# Nanobody substitutions against a hexapeptide-repeat transferase

A methionine on a helix, with charged residues and loops nearby, marks the site explored here on a hexapeptide-repeat transferase from Bacillota. The binder is a nanobody, and residues are numbered sequentially along each chain shown, not by an antibody scheme. All structures and changes in binding are computed, not measured.

Target sequence: MPGVLGVIGIVGTGGHAKVVVDIFNRRGRGGFVFFDSNPPSIDRSYFHGPVHYDSPENLSSFIHLVEGWHVAIGDPAQRKNKLEQIMGMGAKLLSAIHDGSIIADDAIIGDGTAIMAGAVINPCTNIGRGCIINTAAGVDHDCQISDYVNIGPGCRLAGGVHIGKLTNLGLGAVVIPGIRIGRNCIIGAGAAVIFDIPDNSVAVGVPARIIKTKSNP

Starting nanobody: QVQLVESGGGMVQPGGSLRLSCAASGFLVSDYYMHWVRRAPGKGPEWVSTIDDDGDDTSYADSVEGRFTISRDNAKNTLYLQMNSLKPEDTALYYCAKYDRGRGGTSETYWGQGTQVTVSS

This is the structural model for those sequences.
């Protein structure tokens, strides 16, 4: 392999990316190269390092020159798309795990996942690839969280909960034991999920109810 | 052991069509995200297309969208890439790839040996 630059490739420079960069900095990983769809809009007062458009050409040219990659994009479908692109180019994926999170020894965490400060992940839980487990979220025992899922800040998932890929749980949503939430769902902020939610649903409220159906992403 | 064998490449004129196949062994294609990736002469690998493990979600690079179609046959454990309206810039060695789910800190991609597609007038 060509020489590694000793830096991390970050795709995305929005608000979520600020938190990801903070996580890596706290871990002593302070060198970055950034890729964004609109580089002139980047907050250069916060993001320090070279910035490029996230074109396939630019990504490909750096794929083996950086130590590893993280896709720091909040939207699940966009994050999945960029992960597919760089994995197809041979990227090594890095998870961004805050040192203030508490993760059971036997929990499984997929590549490219971000786990924020105050998050708690209990035993026998499996977290997929490219997930965001946001600030202070609690994921209890025996949960199955599929790829590209967002668990919003302050969410509380009870034991044995299953979440399908690309689903976004809004800030502070709560889920009772054993619930299955399908793929590509949106669960509203503060929602209380007490029934299974089928694929492609938007559900809100206390208790949560389905208010519309999404098309596939 | 994982094995991927690509076939179906060849020489074709611009505007032509080819169908690539990828025979998989050692795992079920229905259990994994499966990909097509290509490598043009003197260039690095370029992602072409992905089919999700549930089979109906597909995605494509901008350069091939509308012209290429990824599919699979679970009974034959085989991945396909239908390539229509081929252009000279599609000339490349085409690989199918299996991505692991990243358990145990491993993010390895498994590749076949590739099948050559050459588009020239």
């Amino acid at each position: 392999m060509p020489g590694v630059l000793g830096v991390i490739g970050i795709v995305g420079t929005g608000g979520h990316a600020k938190v990801v960069v903070d996580i890596f900095n706290r871990r002593g990983r302070g060198g970055f190269v950034f890729f964004d769809s609109n580089p002139p809009s980047i907050d250069r007062s916060y993001f320090h390092g070279p910035v490029h458009y996230d074109s396939p050409e630019n990504l490909s040219s750096f794929i083996h020159l950086v130590e590893g990659w993280h896709v720091a994009i909040g939207d699940p479908a966009q994050r999945k798309n960029k992960l597919e692109q760089i994995m197809g180019m041979g990227a090594k994926l890095l998870s961004a795990i805050h040192d203030g999170s508490i993760i059971a020894d036997d929990a499984i965490i997929g590549d490219g996942t971000a786990i924020m400060a105050g998050a708690v992940i209990n035993p026998c839980t499996n977290i997929g690839r490219g997930c965001i487990i946001n600030t202070a979220a609690g994921v209890d025992h025996d949960c199955q969280i599929s790829d590209y899922v967002n668990i919003g800040p302050g969410c509380r998932l009870a034991g044995g909960v299953h979440i399908g890929k690309l689903t976004n749980l809004g800030l502070g949503a709560v889920v009772i034991p054993g619930i299955r939430i399908g793929r590509n769902c949106i669960i509203g902020a503060g929602a209380a999920v007490i029934f299974d939610i089928p694929d492609n649903s938007v559900a809100v409220g206390v208790p949560a109810r389905i208010i519309k159906t999404k098309s596939n992403p | 052991q994982v094995q991927l064998v690509e076939s179906g490449g060849g020489m074709v004129q611009p505007g032509g069509s080819l169908r690539l196949s990828c025979a998989a062994s050692g795992f079920l294609v229905s259990d994994y995200y499966m990909h097509w990736v290509r490598r043009a002469p003197g260039k690095g690998p370029e992602w072409v297309s992905t089919i999700d493990d549930d089979g109906d979600d597909t995605s494509y690079a901008d350069s091939v969208e509308g012209r290429f179609t990824i599919s699979r046959d679970n009974a034959k454990n085989t991945l396909y890439l239908q390539m229509n309206s081929l252009k000279p810039e599609d000339t490349a060695l085409y690989y199918c790839a299996k991505y692991d789910r990243g358990r145990g800190g491993t993010s390895e991609t498994y590749w076949g040996q590739g099948t050559q597609v050459t588009v020239s007038s």

Each step modifies the parent sequence, the best design up to that point.

## Step 1: Glycine in place of Asp56, proline in place of Asp100, lysine in place of Gly102, serine in place of Arg103

Would these substitutions be a gain or a loss for binding?

Prediction: A large gain. In the binder's CDR3, Gly102 only grazes the target, whereas Lys102 forms a salt bridge with target Asp147, rests against Arg129 and makes a backbone hydrogen bond with Asp111. Binder Pro100 adds a backbone hydrogen bond to target Arg129 and may stiffen the loop. Ser103 gives up arginine's contact with target Ile108, and position 56 has no lasting contact either way. No substitution is isolated, and all four carry forward.

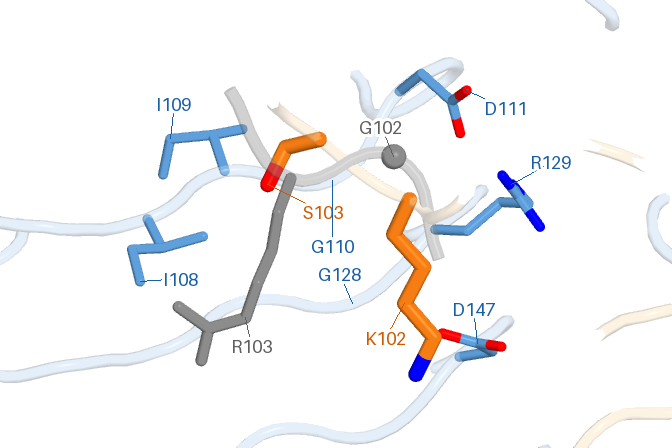
Lysine in place of Gly102 and serine in place of Arg103, with old side chains gray, new ones orange, and target residues including Ile108, Asp111, Arg129 and Asp147 blue. Here and below, any dashes link polar atoms that lie close in one sampled model; the text goes by what most predictions agree on, which may be fewer bonds.

## Step 2: Histidine in place of Thr50, glutamine in place of Asp54, tyrosine in place of Arg101, asparagine in place of Lys102

Does this set improve, impair or maintain binding?

Prediction: Likely impairs it greatly. The variant cannot be placed reliably on the target. Asparagine cannot keep the salt bridge to target Asp147, but disturbing binder Thr50, against target Glu84, or binder Asp54, against target Lys165, could also matter.

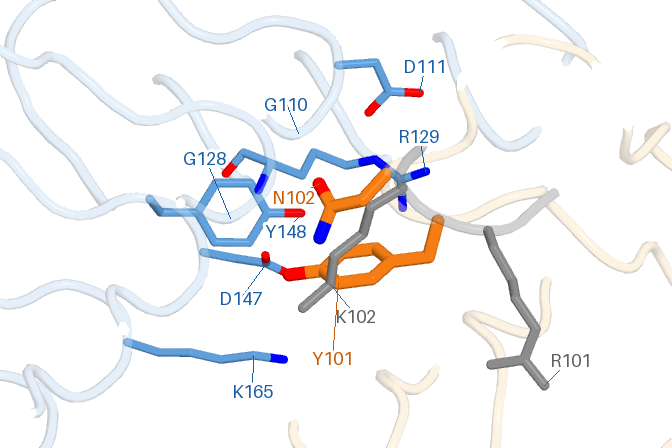
Asparagine in place of Lys102 and tyrosine in place of Arg101, overlaid on the parent pose near target Asp111, Arg129 and Asp147.

## Step 3: Aspartate in place of Pro100, glycine in place of Lys102, arginine in place of Ser103, serine in place of Thr106

Tighter or looser binding after these substitutions?

Prediction: Much looser. Binder Arg103 regains target Ile108 and binder Ser106 brushes the surface, but the bonds from positions 100 and 102 disappear. This near reversal suggests that the gain in step 1 comes from CDR3.

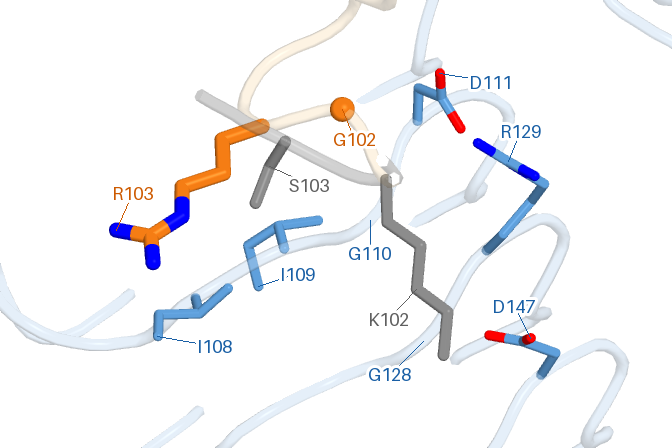
Glycine in place of Lys102 and arginine in place of Ser103, near target Ile108, Asp111 and Asp147.

## Step 4: Glutamate in place of Asp52, arginine in place of Tyr99

Would this pair be a gain or a loss?

Prediction: A large loss, with no dependable binding arrangement. In the parent sequence, Tyr99 lies against target Met87, Gly90 and Arg129 and hydrogen-bonds to the backbone of Ala91. Arginine there may repel target Arg129, while the longer glutamate may misalign Asp52's salt bridge with target Lys165.

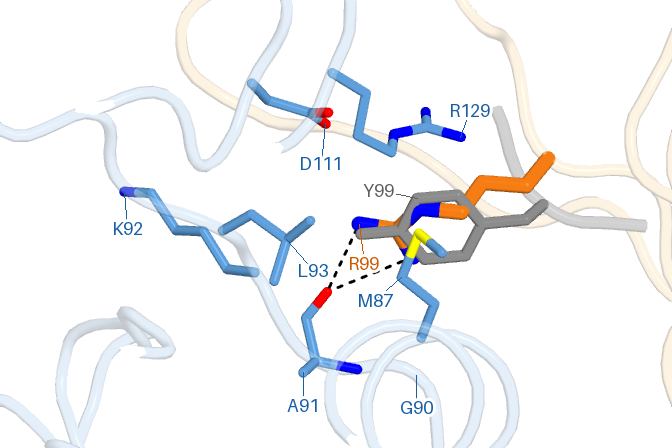
Arginine in place of Tyr99, near target Met87, Ala91 and Arg129.

## Step 5: Phenylalanine in place of Tyr33, aspartate in place of Tyr99

Is binding improved, impaired or maintained?

Prediction: Likely much impaired. Binder Phe33 still touches target Glu84 but loses Met87 and the hydrogen bonds to Asp147 and Tyr148. Binder Asp99 gains a salt bridge with target Arg129 at the expense of tyrosine's contacts, and neighboring Pro100 loses its hydrogen bond. The new charge pair apparently cannot offset these losses.

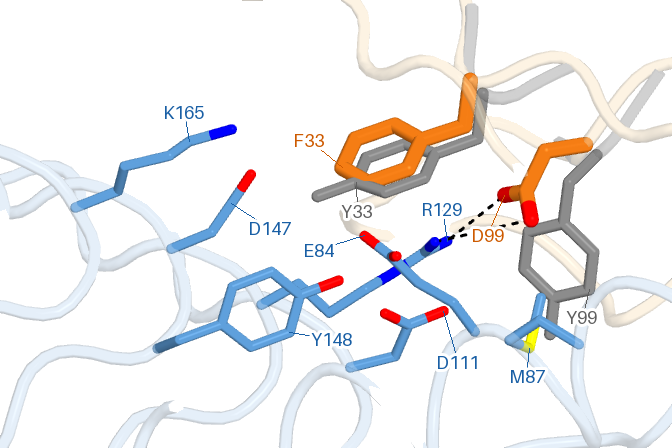
Phenylalanine in place of Tyr33 and aspartate in place of Tyr99, near target Glu84, Met87 and Arg129.

## Step 6: Tryptophan in place of Tyr33, lysine in place of Thr50, glutamate in place of Asp54, asparagine in place of Ser59

Tighter or looser with this combination?

Prediction: Much looser, and no clear pose emerges. Every new side chain is larger, so crowding around target Glu84, which binder Tyr33, Thr50 and Ser59 all touch, is one possible cause.

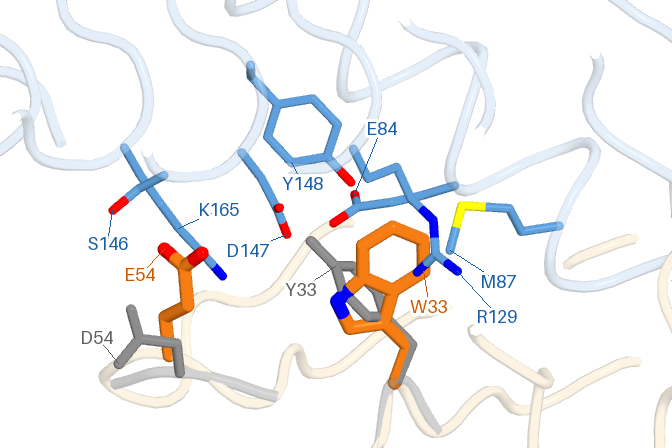
Tryptophan in place of Tyr33 and glutamate in place of Asp54, overlaid on the parent pose near target Glu84, Tyr148 and Lys165.

## Step 7: Serine in place of Leu28, valine in place of Tyr33

Are these CDR1 substitutions a gain or a loss?

Prediction: A gain. Binder Val33 keeps contact with target Met87 while shedding tyrosine's hydrogen bonds. Binder His35 now reaches target Glu84, and binder Asp52 gains a salt bridge with target Lys80, though it also nears the like-charged Glu84. The smaller side chain may let its neighbors settle differently. Position 28 has no stable contact, but a contribution cannot be excluded. Both substitutions join the parent sequence.

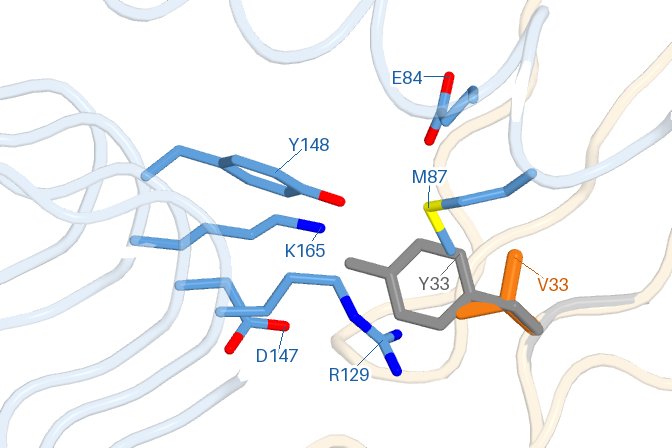
Valine in place of Tyr33, near target Glu84, Met87 and Tyr148.

## Step 8: Serine in place of Asp54

Would you expect serine to improve, impair or maintain binding?

Prediction: Likely impairs it sharply. Ser54 keeps the backbone hydrogen bond to target Lys165 and even adds another bond to it. However, binder Asp52 loses its bridge to target Lys80, and binder Lys102 its backbone bond to target Asp111. Negative charge near the target's lysines seems worth more than the added hydrogen bond.

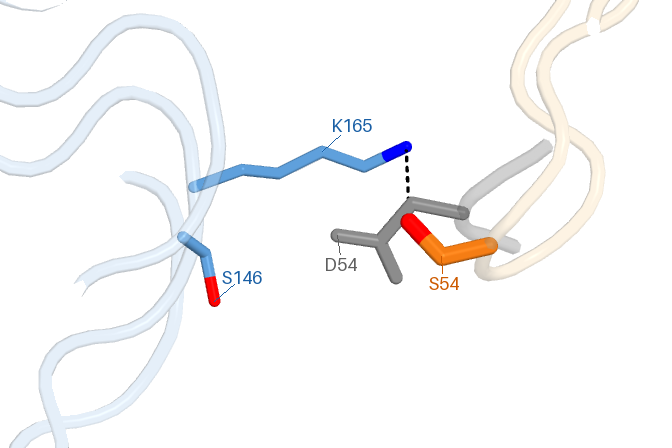
Serine in place of Asp54, near target Ser146 and Lys165.

## Step 9: Isoleucine in place of Tyr99

Does isoleucine make binding tighter or looser?

Prediction: Far looser, with no reliable placement. Isoleucine is hydrophobic but lacks the ring that spans target Met87 and Arg129 and the hydroxyl suited to bonding with Ala91. Hydrophobicity alone appears insufficient here.

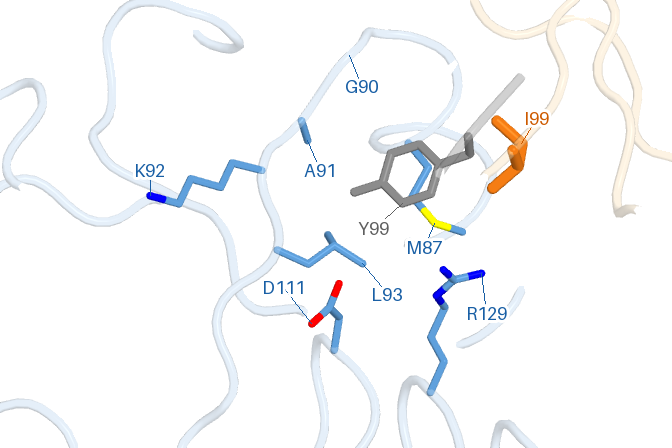
Isoleucine in place of Tyr99, near target Met87, Ala91 and Arg129.

## Step 10: Asparagine in place of Ser59

Would asparagine be a gain or a loss?

Prediction: A gain. Binder Ser59 hydrogen-bonds to target Glu84, and Asn59 reaches target Asn81 as well. Its longer amide, both donor and acceptor, probably suits this polar helix face. Asn59 is kept, and its result points to the other substitutions as the trouble in step 6.

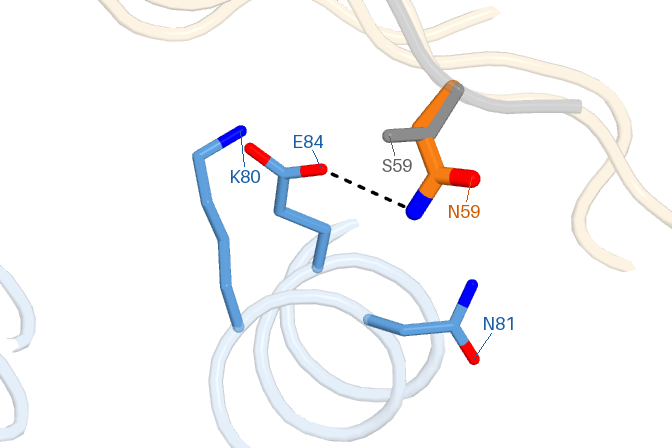
Asparagine in place of Ser59, near target Lys80, Asn81 and Glu84.

## Step 11: Tyrosine in place of Arg101

Does tyrosine improve, impair or maintain binding?

Prediction: Likely impairs it severely. Binder Arg101 only skims target Asp111 and Arg129, and tyrosine still skims Arg129. These contacts do not explain so large a change.

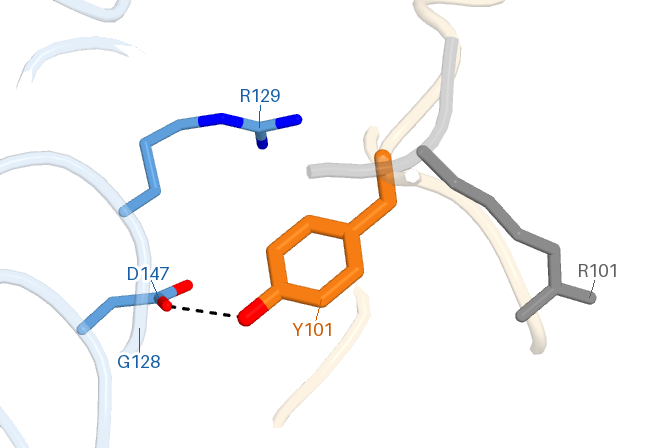
Tyrosine in place of Arg101, near target Gly128, Arg129 and Asp147.

## Step 12: Glycine in place of Asp52, alanine in place of Gly55, phenylalanine in place of Tyr99, glutamine in place of Arg101

Tighter or looser after this set?

Prediction: Much looser, and the pose is uncertain. Glycine cannot make Asp52's salt bridges with target Lys80 and Lys165, and phenylalanine has no hydroxyl for target Ala91. Either may contribute, but the four effects cannot be separated.

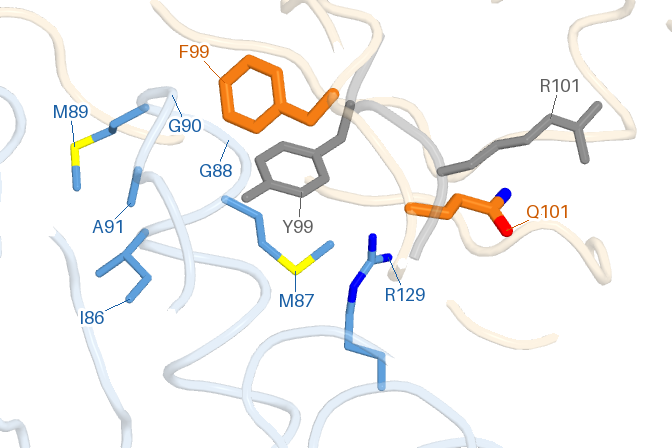
Phenylalanine in place of Tyr99 and glutamine in place of Arg101, overlaid on the parent pose near target Met87, Ala91 and Arg129.

## Step 13: Aspartate in place of Pro100, arginine in place of Ser103

Is this pair a gain or a loss for binding?

Prediction: A loss. Where Ser103 only brushes the surface, Arg103 lies against target Ile108 and bonds to the backbone of Ile127. Yet binder positions 99, 100 and 102 lose their hydrogen bonds to target Ala91, Arg129 and Asp111, respectively. This fits the idea that proline holds CDR3 in shape.

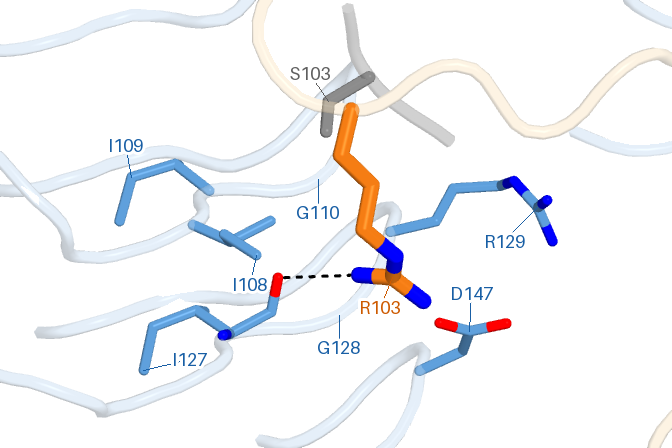
Arginine in place of Ser103, near target Ile108 and Ile127.

## Step 14: Threonine in place of Asp52

Should threonine improve, impair or maintain binding?

Prediction: Likely impairs it greatly, leaving no convincing pose. Neutral threonine cannot form salt bridges with target Lys80 and Lys165. Their attraction for aspartate seems to outweigh any repulsion from target Glu84.

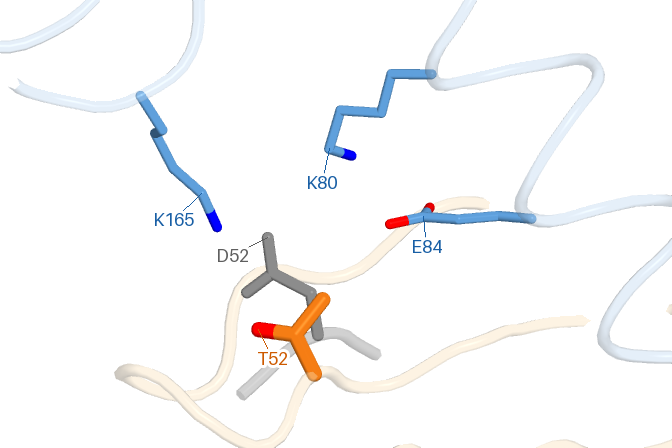
Threonine in place of Asp52, near target Lys80, Glu84 and Lys165.

## Step 15: Arginine in place of Asp53, asparagine in place of Thr109

Does this pair tighten or loosen binding?

Prediction: It loosens it greatly, and no trustworthy arrangement appears. Binder Asp53 sits near the like-charged target Asp147, but arginine could instead be repelled by target Arg129 or Lys165. Replacing binder Thr109 may also spoil its fit against target Gly90.

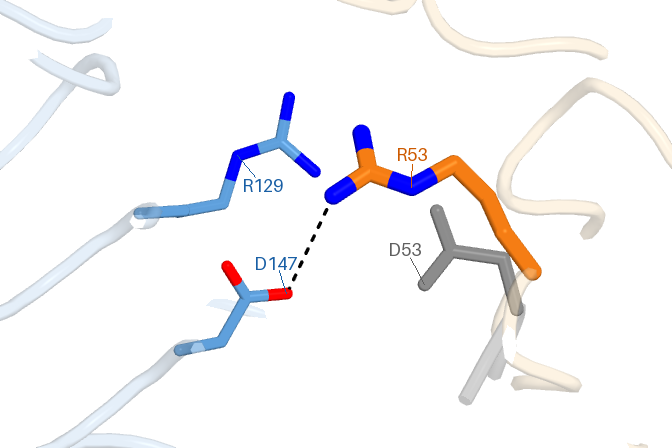
Arginine in place of Asp53, near target Arg129 and Asp147.

## The resulting design and the target's preferences

The best design comes from step 10 and is predicted to bind far better than the starting nanobody. It carries Ser28, Val33, Gly56, Asn59, Pro100, Lys102 and Ser103.

Final sequence: QVQLVESGGGMVQPGGSLRLSCAASGFSVSDYVMHWVRRAPGKGPEWVSTIDDDGGDTNYADSVEGRFTISRDNAKNTLYLQMNSLKPEDTALYYCAKYPRKSGGTSETYWGQGTQVTVSS

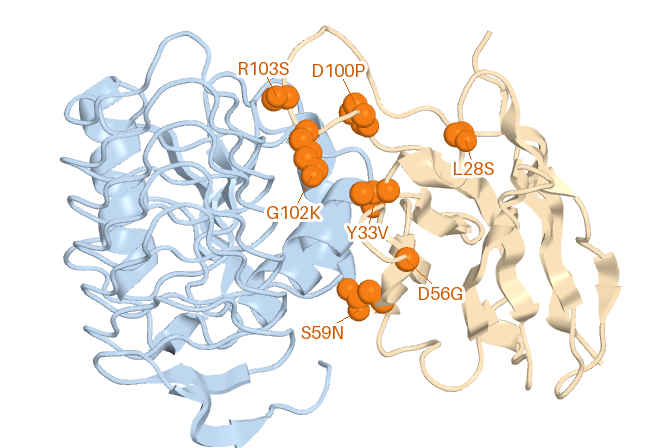
The whole final complex, with the target pale blue, the binder pale orange and side chains that differ from the start as orange spheres.

Around target Met87, the predictions favor tyrosine at binder position 99 and compact valine at 33, the latter tested only alongside Ser28. In CDR2, they favor aspartates at 52 and 54 facing the target's lysines, and asparagine at 59 for target Asn81 and Glu84. In CDR3, they favor Pro100 together with Lys102, engaging target Arg129, Asp111 and Asp147, and retaining Arg101 despite its faint contacts.

They argue against neutralizing binder positions 52 or 54, replacing Tyr99 with an aliphatic or charged residue, and trading CDR3's backbone hydrogen bonds for a contact with target Ile108.